Researcher: A phenylalanine on a strand sits amid this site on the Bacillaceae integrase/recombinase XerD, and a 63-residue minibinder is modelled against it.

Target: MKKVDTPKIPKKILKGFTTKEVNSMINAFSYKNYIEARNKSIIAMLADCGLRAMELRGFLTKNVKETTILVNGKGNKERLIFISPALKRILIKYERIKKANFNQKETSNHYFLSYKGSQISHVGLDNIIKKAGQRADIEGKRVSPHSYRHFFSVQCILNGIDIFTLSKLLGHSEISTTQRYLPQCLLVH

Starting binder: MSDEELDEKYREEAAKLAKELEEMPDDPEARRLIELWKRLENNDNYWFVGQAIAQFLYRRRKR

The predicted pose of the binder on its target:
């Protein structure tokens, strides 16, 4: 009866990425060239904005504003994402390096580009994420786009965001889809 | 721009969005977000609330 006010920490939270692990994956890449800066920025954005893989690959340079990103999600449902100051610092450097790397070259309008200046492929993104996990020596945990999105969702909940609000942030139309990112103990209590 | 100046700029932007939200006191989602902002505006992780507010205002304007 009275044990309800001290909920147990769910093992799902312990199995997801820690903040230290996410920082290690981001810091495994540098600003020494375009590919390093791009990969750093991709991992940081996945963790900090909760984007789906297709959204990360697909958004355009014009969709990025001073403090926000406009993202088209499933079913053409747009949502506006507020960029954290930490992410913005990374993106400022990325944008300078991207501009220098592709100076006077024809590219697609995508924010993140392959080395050739085209949209990053599904396989290309998977390889970037795999490299992040390998460089940071992540063991015993799945390293995938969903892993970063789960991390984002847990961080939102730990910072007091309710499940309804989180569903809107993730671009879900139904709250049941969002519940798979929550620890089961939090849902029971 | 220093890290401190960037953070202050982003706090000011989030605060402007929260002020706009206060003009909608009868909306239940707006009331929840106002209460969340009041709890967290001085927290280092205020941007999570800023994201929620920006998303809400964007959805509202599209209607």
């Amino acid at each position: 009866m009275k044990k309800v006010d001290t909920p147990k920490i769910p093992k799902k939270i312990l199995k997801g990425f820690t903040t230290k692990e996410v920082n290690s994956m981001i810091n495994a890449f540098s600003y020494k060239n375009y590919i390093e800066a791009r990969n750093k920025s991709i991992i940081a954005m996945l963790a900090d904005c909760g984007l789906r893989a297709m959204e990360l690959r697909g958004f355009l340079t014009k969709n990025v504003k001073e403090t926000t990103i406009l993202v088209n999600g499933k079913g053409n449902k747009e949502r506006l994402i507020f960029i954290s100051p930490a992410l913005k610092r990374i993106l400022i450097k990325y944008e300078r390096i991207k501009k220098a790397n592709f100076n006077q070259k024809e590219t697609s309008n995508h924010y993140f580009l392959s080395y050739k200046g085209s949209q990053i492929s599904h396989v290309g993104l998977d390889n970037i994420i795999k490299k992040a996990g390998q460089r940071a020596d992540i063991e015993g945990k799945r390293v995938s786009p969903h892993s970063y999105r789960h991390f984002f969702s847990v961080q939102c909940i730990l910072n007091g965001i309710d499940i309804f609000t989180l569903s809107k942030l993730l671009g879900h139309s139904e709250i049941s889809t969002t519940q798979r990112y929550l620890p089961q103990c939090l849902l029971v209590h | 721009m220093s890290d401190e100046e960037l953070d202050e700029k982003y706090r000011e932007e989030a605060a402007k969005l929260a002020k706009e939200l206060e003009e909608m006191p009868d909306d239940p989602e707006a009331r929840r977000l106002i209460e969340l902002w009041k709890r967290l505006e001085n927290n280092d992780n205020y941007w999570f609330v800023g994201q929620a507010i920006a998303q809400f205002l964007y959805r509202r304007r599209k209607r």

Modeller: The structures, and every verdict on whether binding rises, falls or holds, are computed rather than measured. Replaced residues always belong to the binder, and the partners they touch to the target.

Researcher: What about valine in place of Tyr46 and histidine in place of Ala52, in helix 3? Tyr46 grazes target Pro85, and Ala52 grazes Thr165 and Leu169.

Modeller: The pair is predicted to be very harmful. No reliable complex emerges, so contacts cannot explain it.

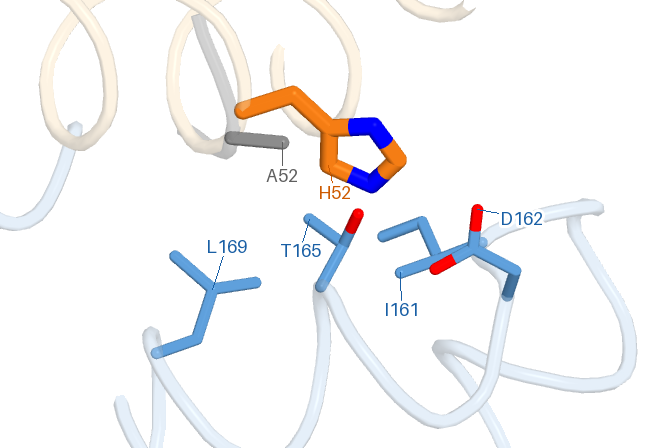
Histidine (orange) in place of Ala52 (gray), with target residues including Thr165 and Leu169 in blue. These views use one predicted model apiece and draw its polar contacts as dashes; a bond that most other predictions lack is treated as absent in the text.

Researcher: And methionine in place of Tyr10, with asparagine in place of Gln51? Tyr10, in helix 1, lies against target Phe82 through Pro85 and hydrogen-bonds to Glu66's backbone. Gln51, in helix 3, bonds to Phe82's backbone.

Modeller: This is predicted to be helpful and becomes the working design. Methionine loses the hydrogen bond but keeps most packing, while asparagine keeps its bond and adds target Leu169. Either may fit more comfortably.

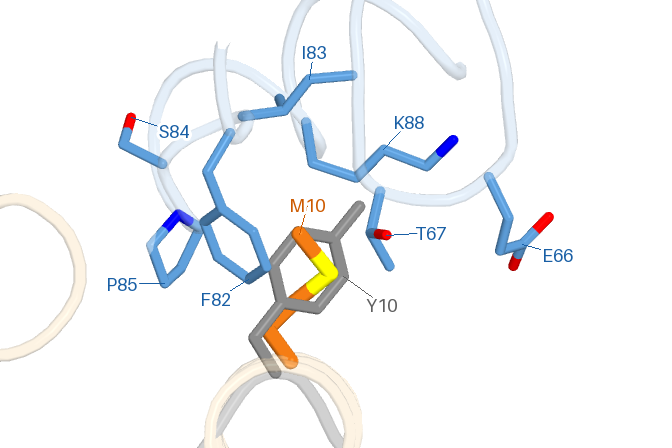
Methionine in place of Tyr10, with target Glu66, Phe82 and Pro85.

Researcher: Leucine in place of Asp3, and tyrosine in place of Gln55? Asp3, in helix 1, touches target Arg89. Gln55, in helix 3, touches Arg79 and bonds to Leu80's backbone.

Modeller: Together they are predicted to be harmful. The backbone bond disappears, as does binder Asp7's salt bridge to target Arg89, and new packing apparently cannot compensate.

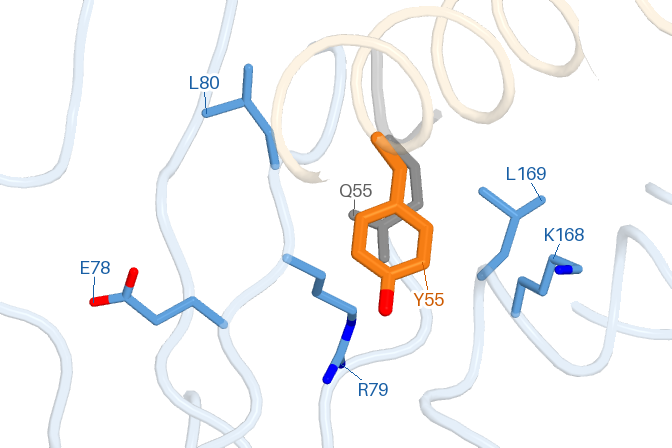
Tyrosine in place of Gln55, with target Arg79, Leu80 and Lys168.

Researcher: Helix 2's Arg32 pairs with target Asp162, while helix 3's Arg59 meets the similarly charged Lys168. What of glutamine in place of Arg32 and glutamate in place of Arg59?

Modeller: They are predicted to be harmless, without gain, and are not kept. Glutamate bridges to Lys168 while the Asp162 bridge goes. Perhaps neither matters much.

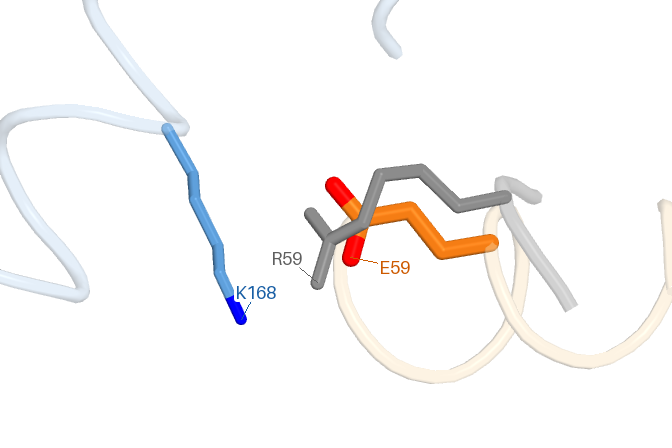
Glutamate in place of Arg59, with target Lys168.

Researcher: And glutamine in place of Arg32 alone, opposite Asp162?

Modeller: Again harmless in the prediction, and not kept. A hydrogen bond replaces the salt bridge, suggesting the charge is dispensable.

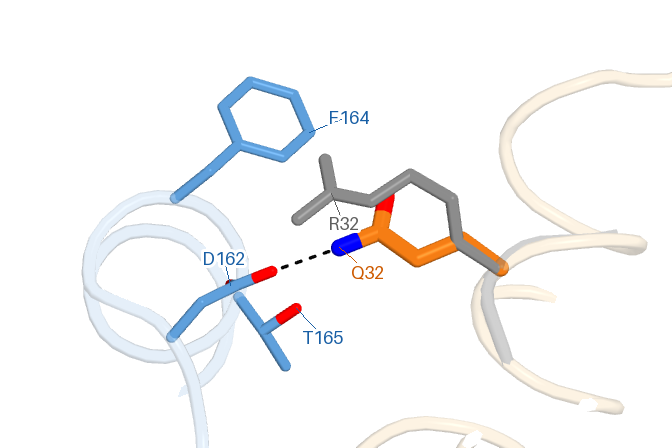
Glutamine in place of Arg32, with target Asp162.

Researcher: Isoleucine in place of Leu6, which rests on target Lys88 and Arg89 from helix 1?

Modeller: That is predicted to be very helpful, and joins the working design. Isoleucine keeps both contacts and reaches target Ile92, so its different branching probably suits this hydrophobic spot.

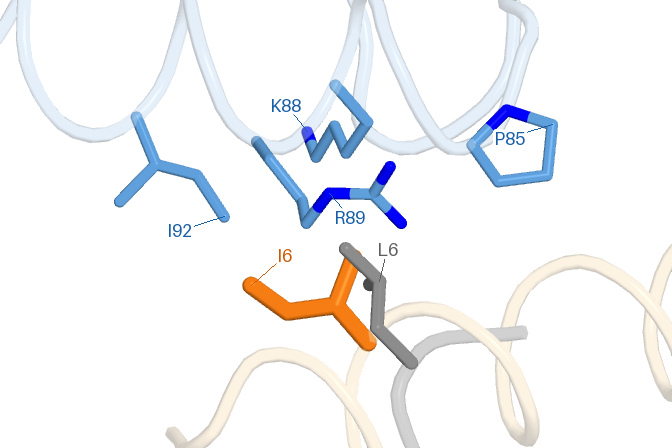
Isoleucine in place of Leu6, with target Lys88, Arg89 and Ile92.

Researcher: Helix 3's Phe48 lies against target Gln155, Cys156 and Asn159. How does tryptophan in place of Phe48 fare?

Modeller: It is predicted to be harmful. Tryptophan keeps those partners and adds target Phe152, so the contacts leave the loss unexplained.

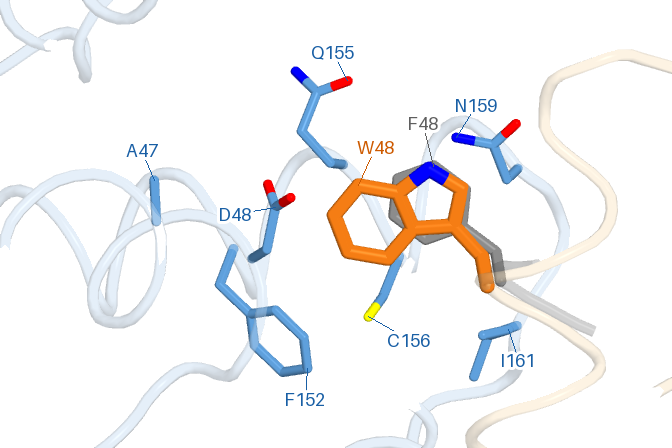
Tryptophan in place of Phe48, with target Phe152, Gln155, Cys156 and Asn159.

Researcher: Methionine in place of Ala14, which meets target Phe82 from helix 1?

Modeller: Harmful, the prediction says. Methionine still touches Phe82, but binder Leu17 no longer does, which suggests crowding.

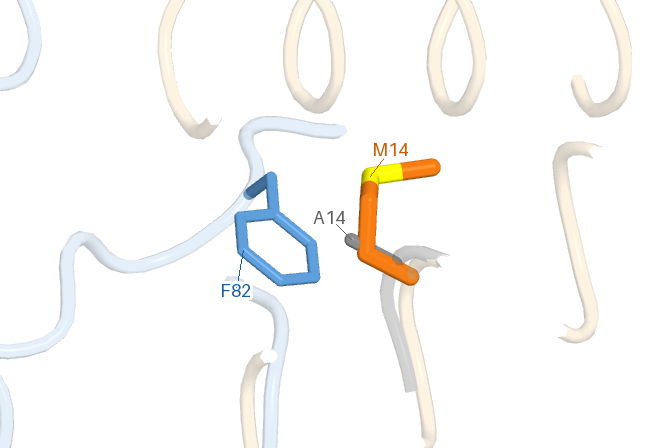
Methionine in place of Ala14, with target Phe82.

Researcher: What about glutamine in place of Glu29 and aspartate in place of Tyr46? Glu29, in helix 2, skims target Thr165, and Tyr46 now rests on Pro85.

Modeller: This mutant is predicted to be very harmful and has no dependable placement. A charge beside nonpolar proline may be costly, but neither replacement is isolated.

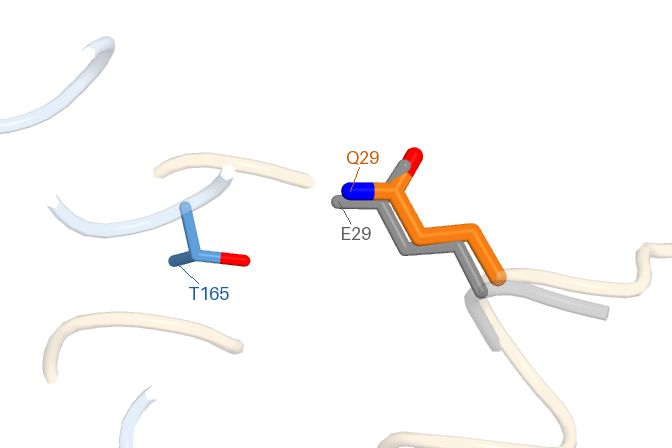
Glutamine in place of Glu29, overlaid on the earlier design's pose, with target Thr165.

Researcher: Isoleucine in place of Leu17, helix 1's contact with target Phe82, plus tryptophan in place of Tyr46, on Pro85?

Modeller: The combination is predicted to be very harmful. Tryptophan touches both Phe82 and Pro85, but isoleucine loses steady contact. Packing around Phe82 may be disturbed.

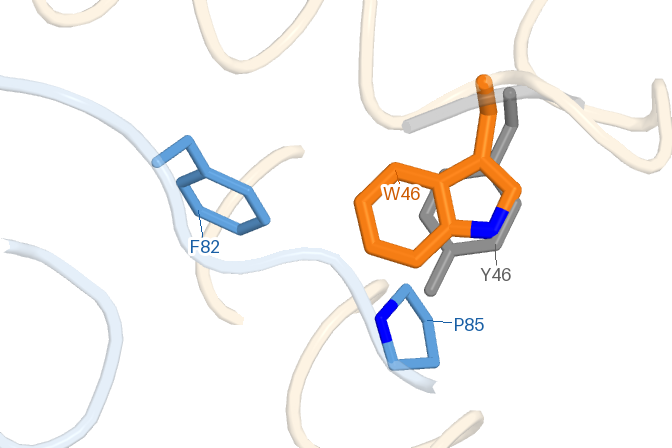
Tryptophan in place of Tyr46, with target Phe82 and Pro85.

Researcher: Methionine in place of Gln55, and glutamine in place of Tyr58? Gln55 bonds to target Leu80's backbone. Tyr58, a turn further along, covers Leu70 and Leu80 and bonds to Glu78.

Modeller: These are predicted to be very harmful. Both hydrogen bonds vanish, and binder Gln58 touches only Leu80. Weaker anchoring along the target's strands is a likely cause.

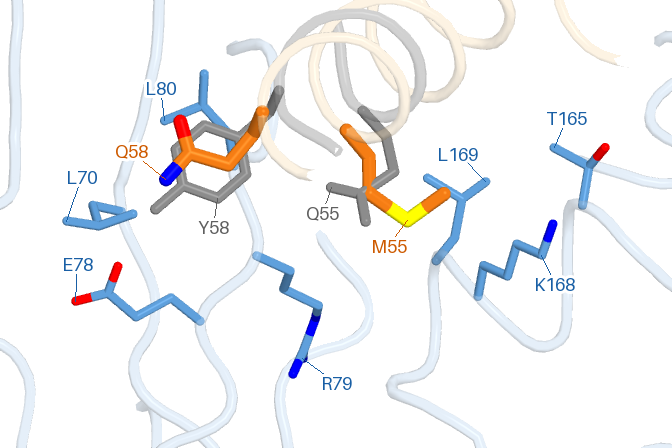
Methionine in place of Gln55 and glutamine in place of Tyr58, with target Leu70, Glu78 and Leu80.

Researcher: In helix 3, Trp47 touches target Asp48, Phe82, Ser84 and Pro85, while Gly50 hardly reaches Phe82. What of glycine in place of Trp47 and alanine in place of Gly50?

Modeller: The pair is predicted to be harmless, leaving the working design unchanged. The tryptophan's packing goes, but alanine settles against Phe82 and may compensate.

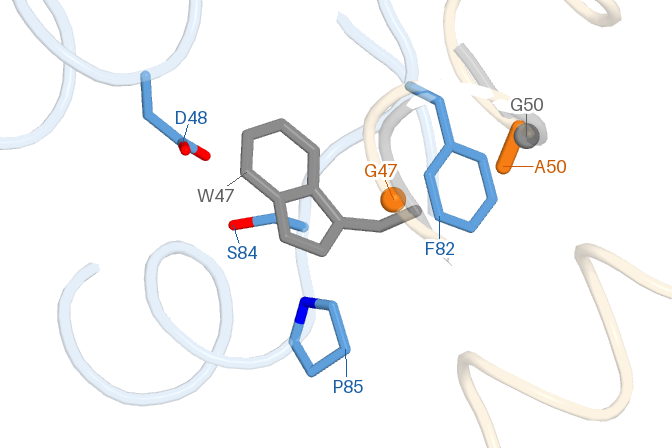
Glycine in place of Trp47 and alanine in place of Gly50, with target Phe82 and Pro85.

Researcher: Glutamine in place of Met10, and glycine in place of Glu29? Met10 touches target Thr67, Phe82, Ile83, Pro85 and Lys88, and Glu29 skims Thr165.

Modeller: This mutant is predicted to be harmful. Glutamine bonds to Ile83's backbone but leaves Thr67 and Phe82. Lost nonpolar packing may matter, or glycine may loosen helix 2.

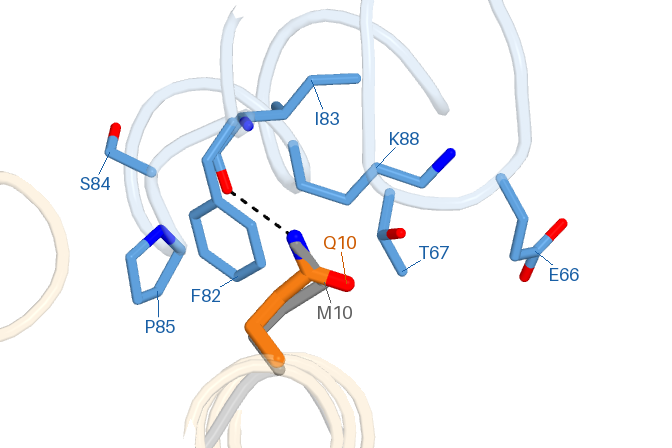
Glutamine in place of Met10, with target Thr67, Phe82 and Ile83.

Researcher: Phenylalanine in place of Ala14, on target Phe82, with leucine in place of Phe48, on Gln155, Cys156 and Asn159?

Modeller: Very harmful, by prediction. Leucine trades Gln155 for Phe152. The new ring touches Phe82, but binder Met10 loses that partner and binder Ile6 loses Ile92, so helix 1 may shift.

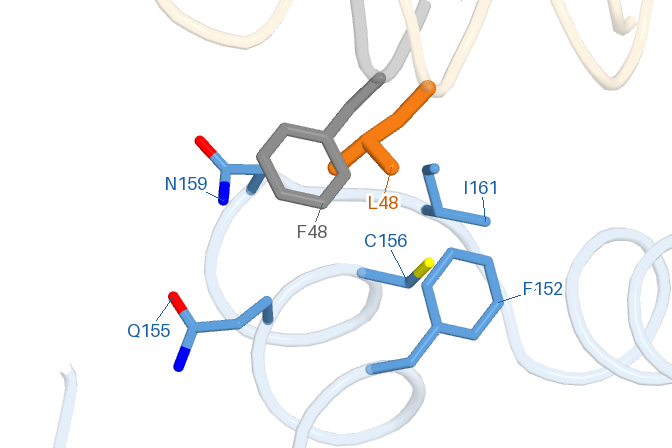
Leucine in place of Phe48, with target Phe152, Gln155 and Cys156.

Researcher: And just leucine in place of Ala14, against Phe82?

Modeller: It is predicted to be very harmful. Leucine touches Phe82 while binder Leu17 loses it, again suggesting little spare room.

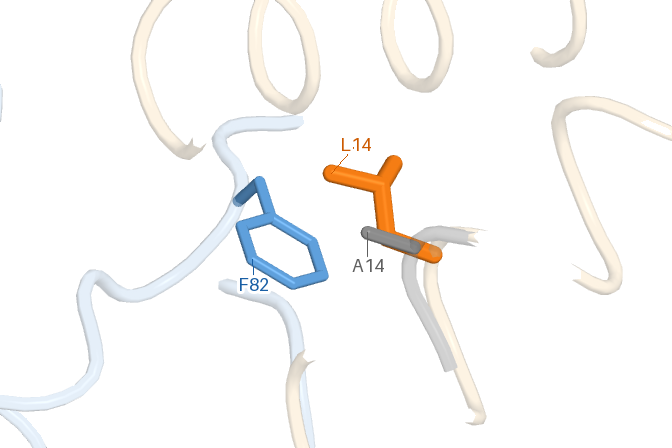
Leucine in place of Ala14, with target Phe82.

Researcher: Asparagine in place of Asp7, which bridges from helix 1 to target Arg89, and alanine in place of Phe48, on the helix around Cys156?

Modeller: Together these are predicted to be very harmful. The bridge becomes a hydrogen bond and alanine scarcely reaches the target. Either loss could contribute.

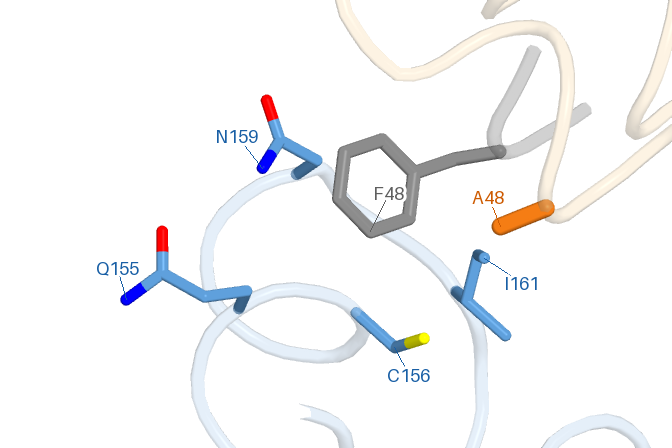
Alanine in place of Phe48, with target Gln155, Cys156 and Asn159.

Researcher: Tyrosine in place of Leu40, and serine in place of Gln55? Leu40, in helix 2, brushes target Asn159. Gln55 touches Arg79, Lys168 and Leu169 and bonds to Leu80.

Modeller: This is predicted to be helpful, and both are kept. Tyrosine lies against Asn159 and bonds to its backbone, while serine makes only glancing contact. The new anchor may outweigh the old, though neither replacement appears alone.

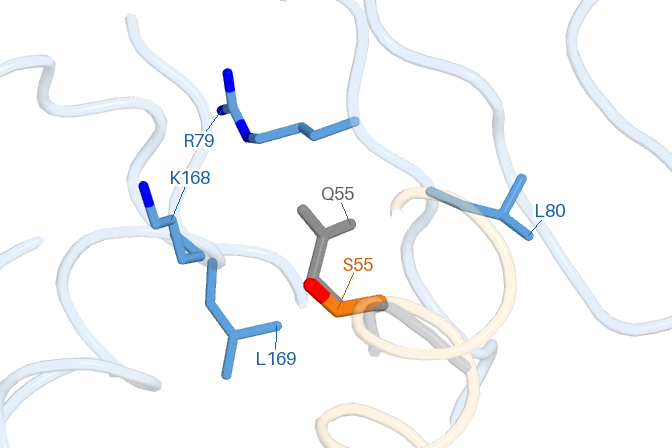
Serine in place of Gln55, with target Arg79, Leu80, Lys168 and Leu169.

Researcher: Which design is best overall?

Modeller: The one carrying Ile6, Met10, Tyr40, Asn51 and Ser55, predicted to be a large improvement on the start: MSDEEIDEKMREEAAKLAKELEEMPDDPEARRLIELWKRYENNDNYWFVGNAIASFLYRRRKR

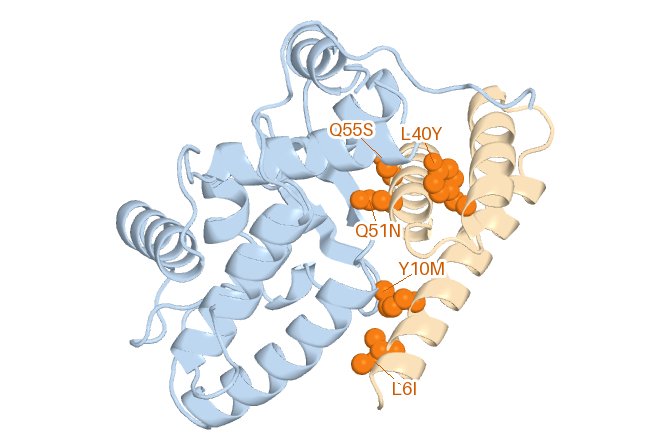
The final complex, with the target pale blue, the binder pale orange and the changed side chains as orange spheres.

Researcher: What does this target want from a binder?

Modeller: The predictions favor closely fitted nonpolar packing around target Phe82, from binder Met10, a small Ala14 and Leu17, with Asn51 bonding to the backbone. They favor isoleucine at binder position 6, reaching target Ile92. Aromatic binder residues cover the flanks: Phe48 and Tyr40 by target Asn159, Tyr46 on Pro85, and Tyr58 on Leu70, Glu78 and Leu80. Much of this evidence comes from paired replacements.

The charge on binder Arg32 appears optional, and Trp47 can go when alanine fills position 50. The predictions argue against enlarging Ala14, resizing Phe48, or the combinations that remove Tyr46 or Tyr58.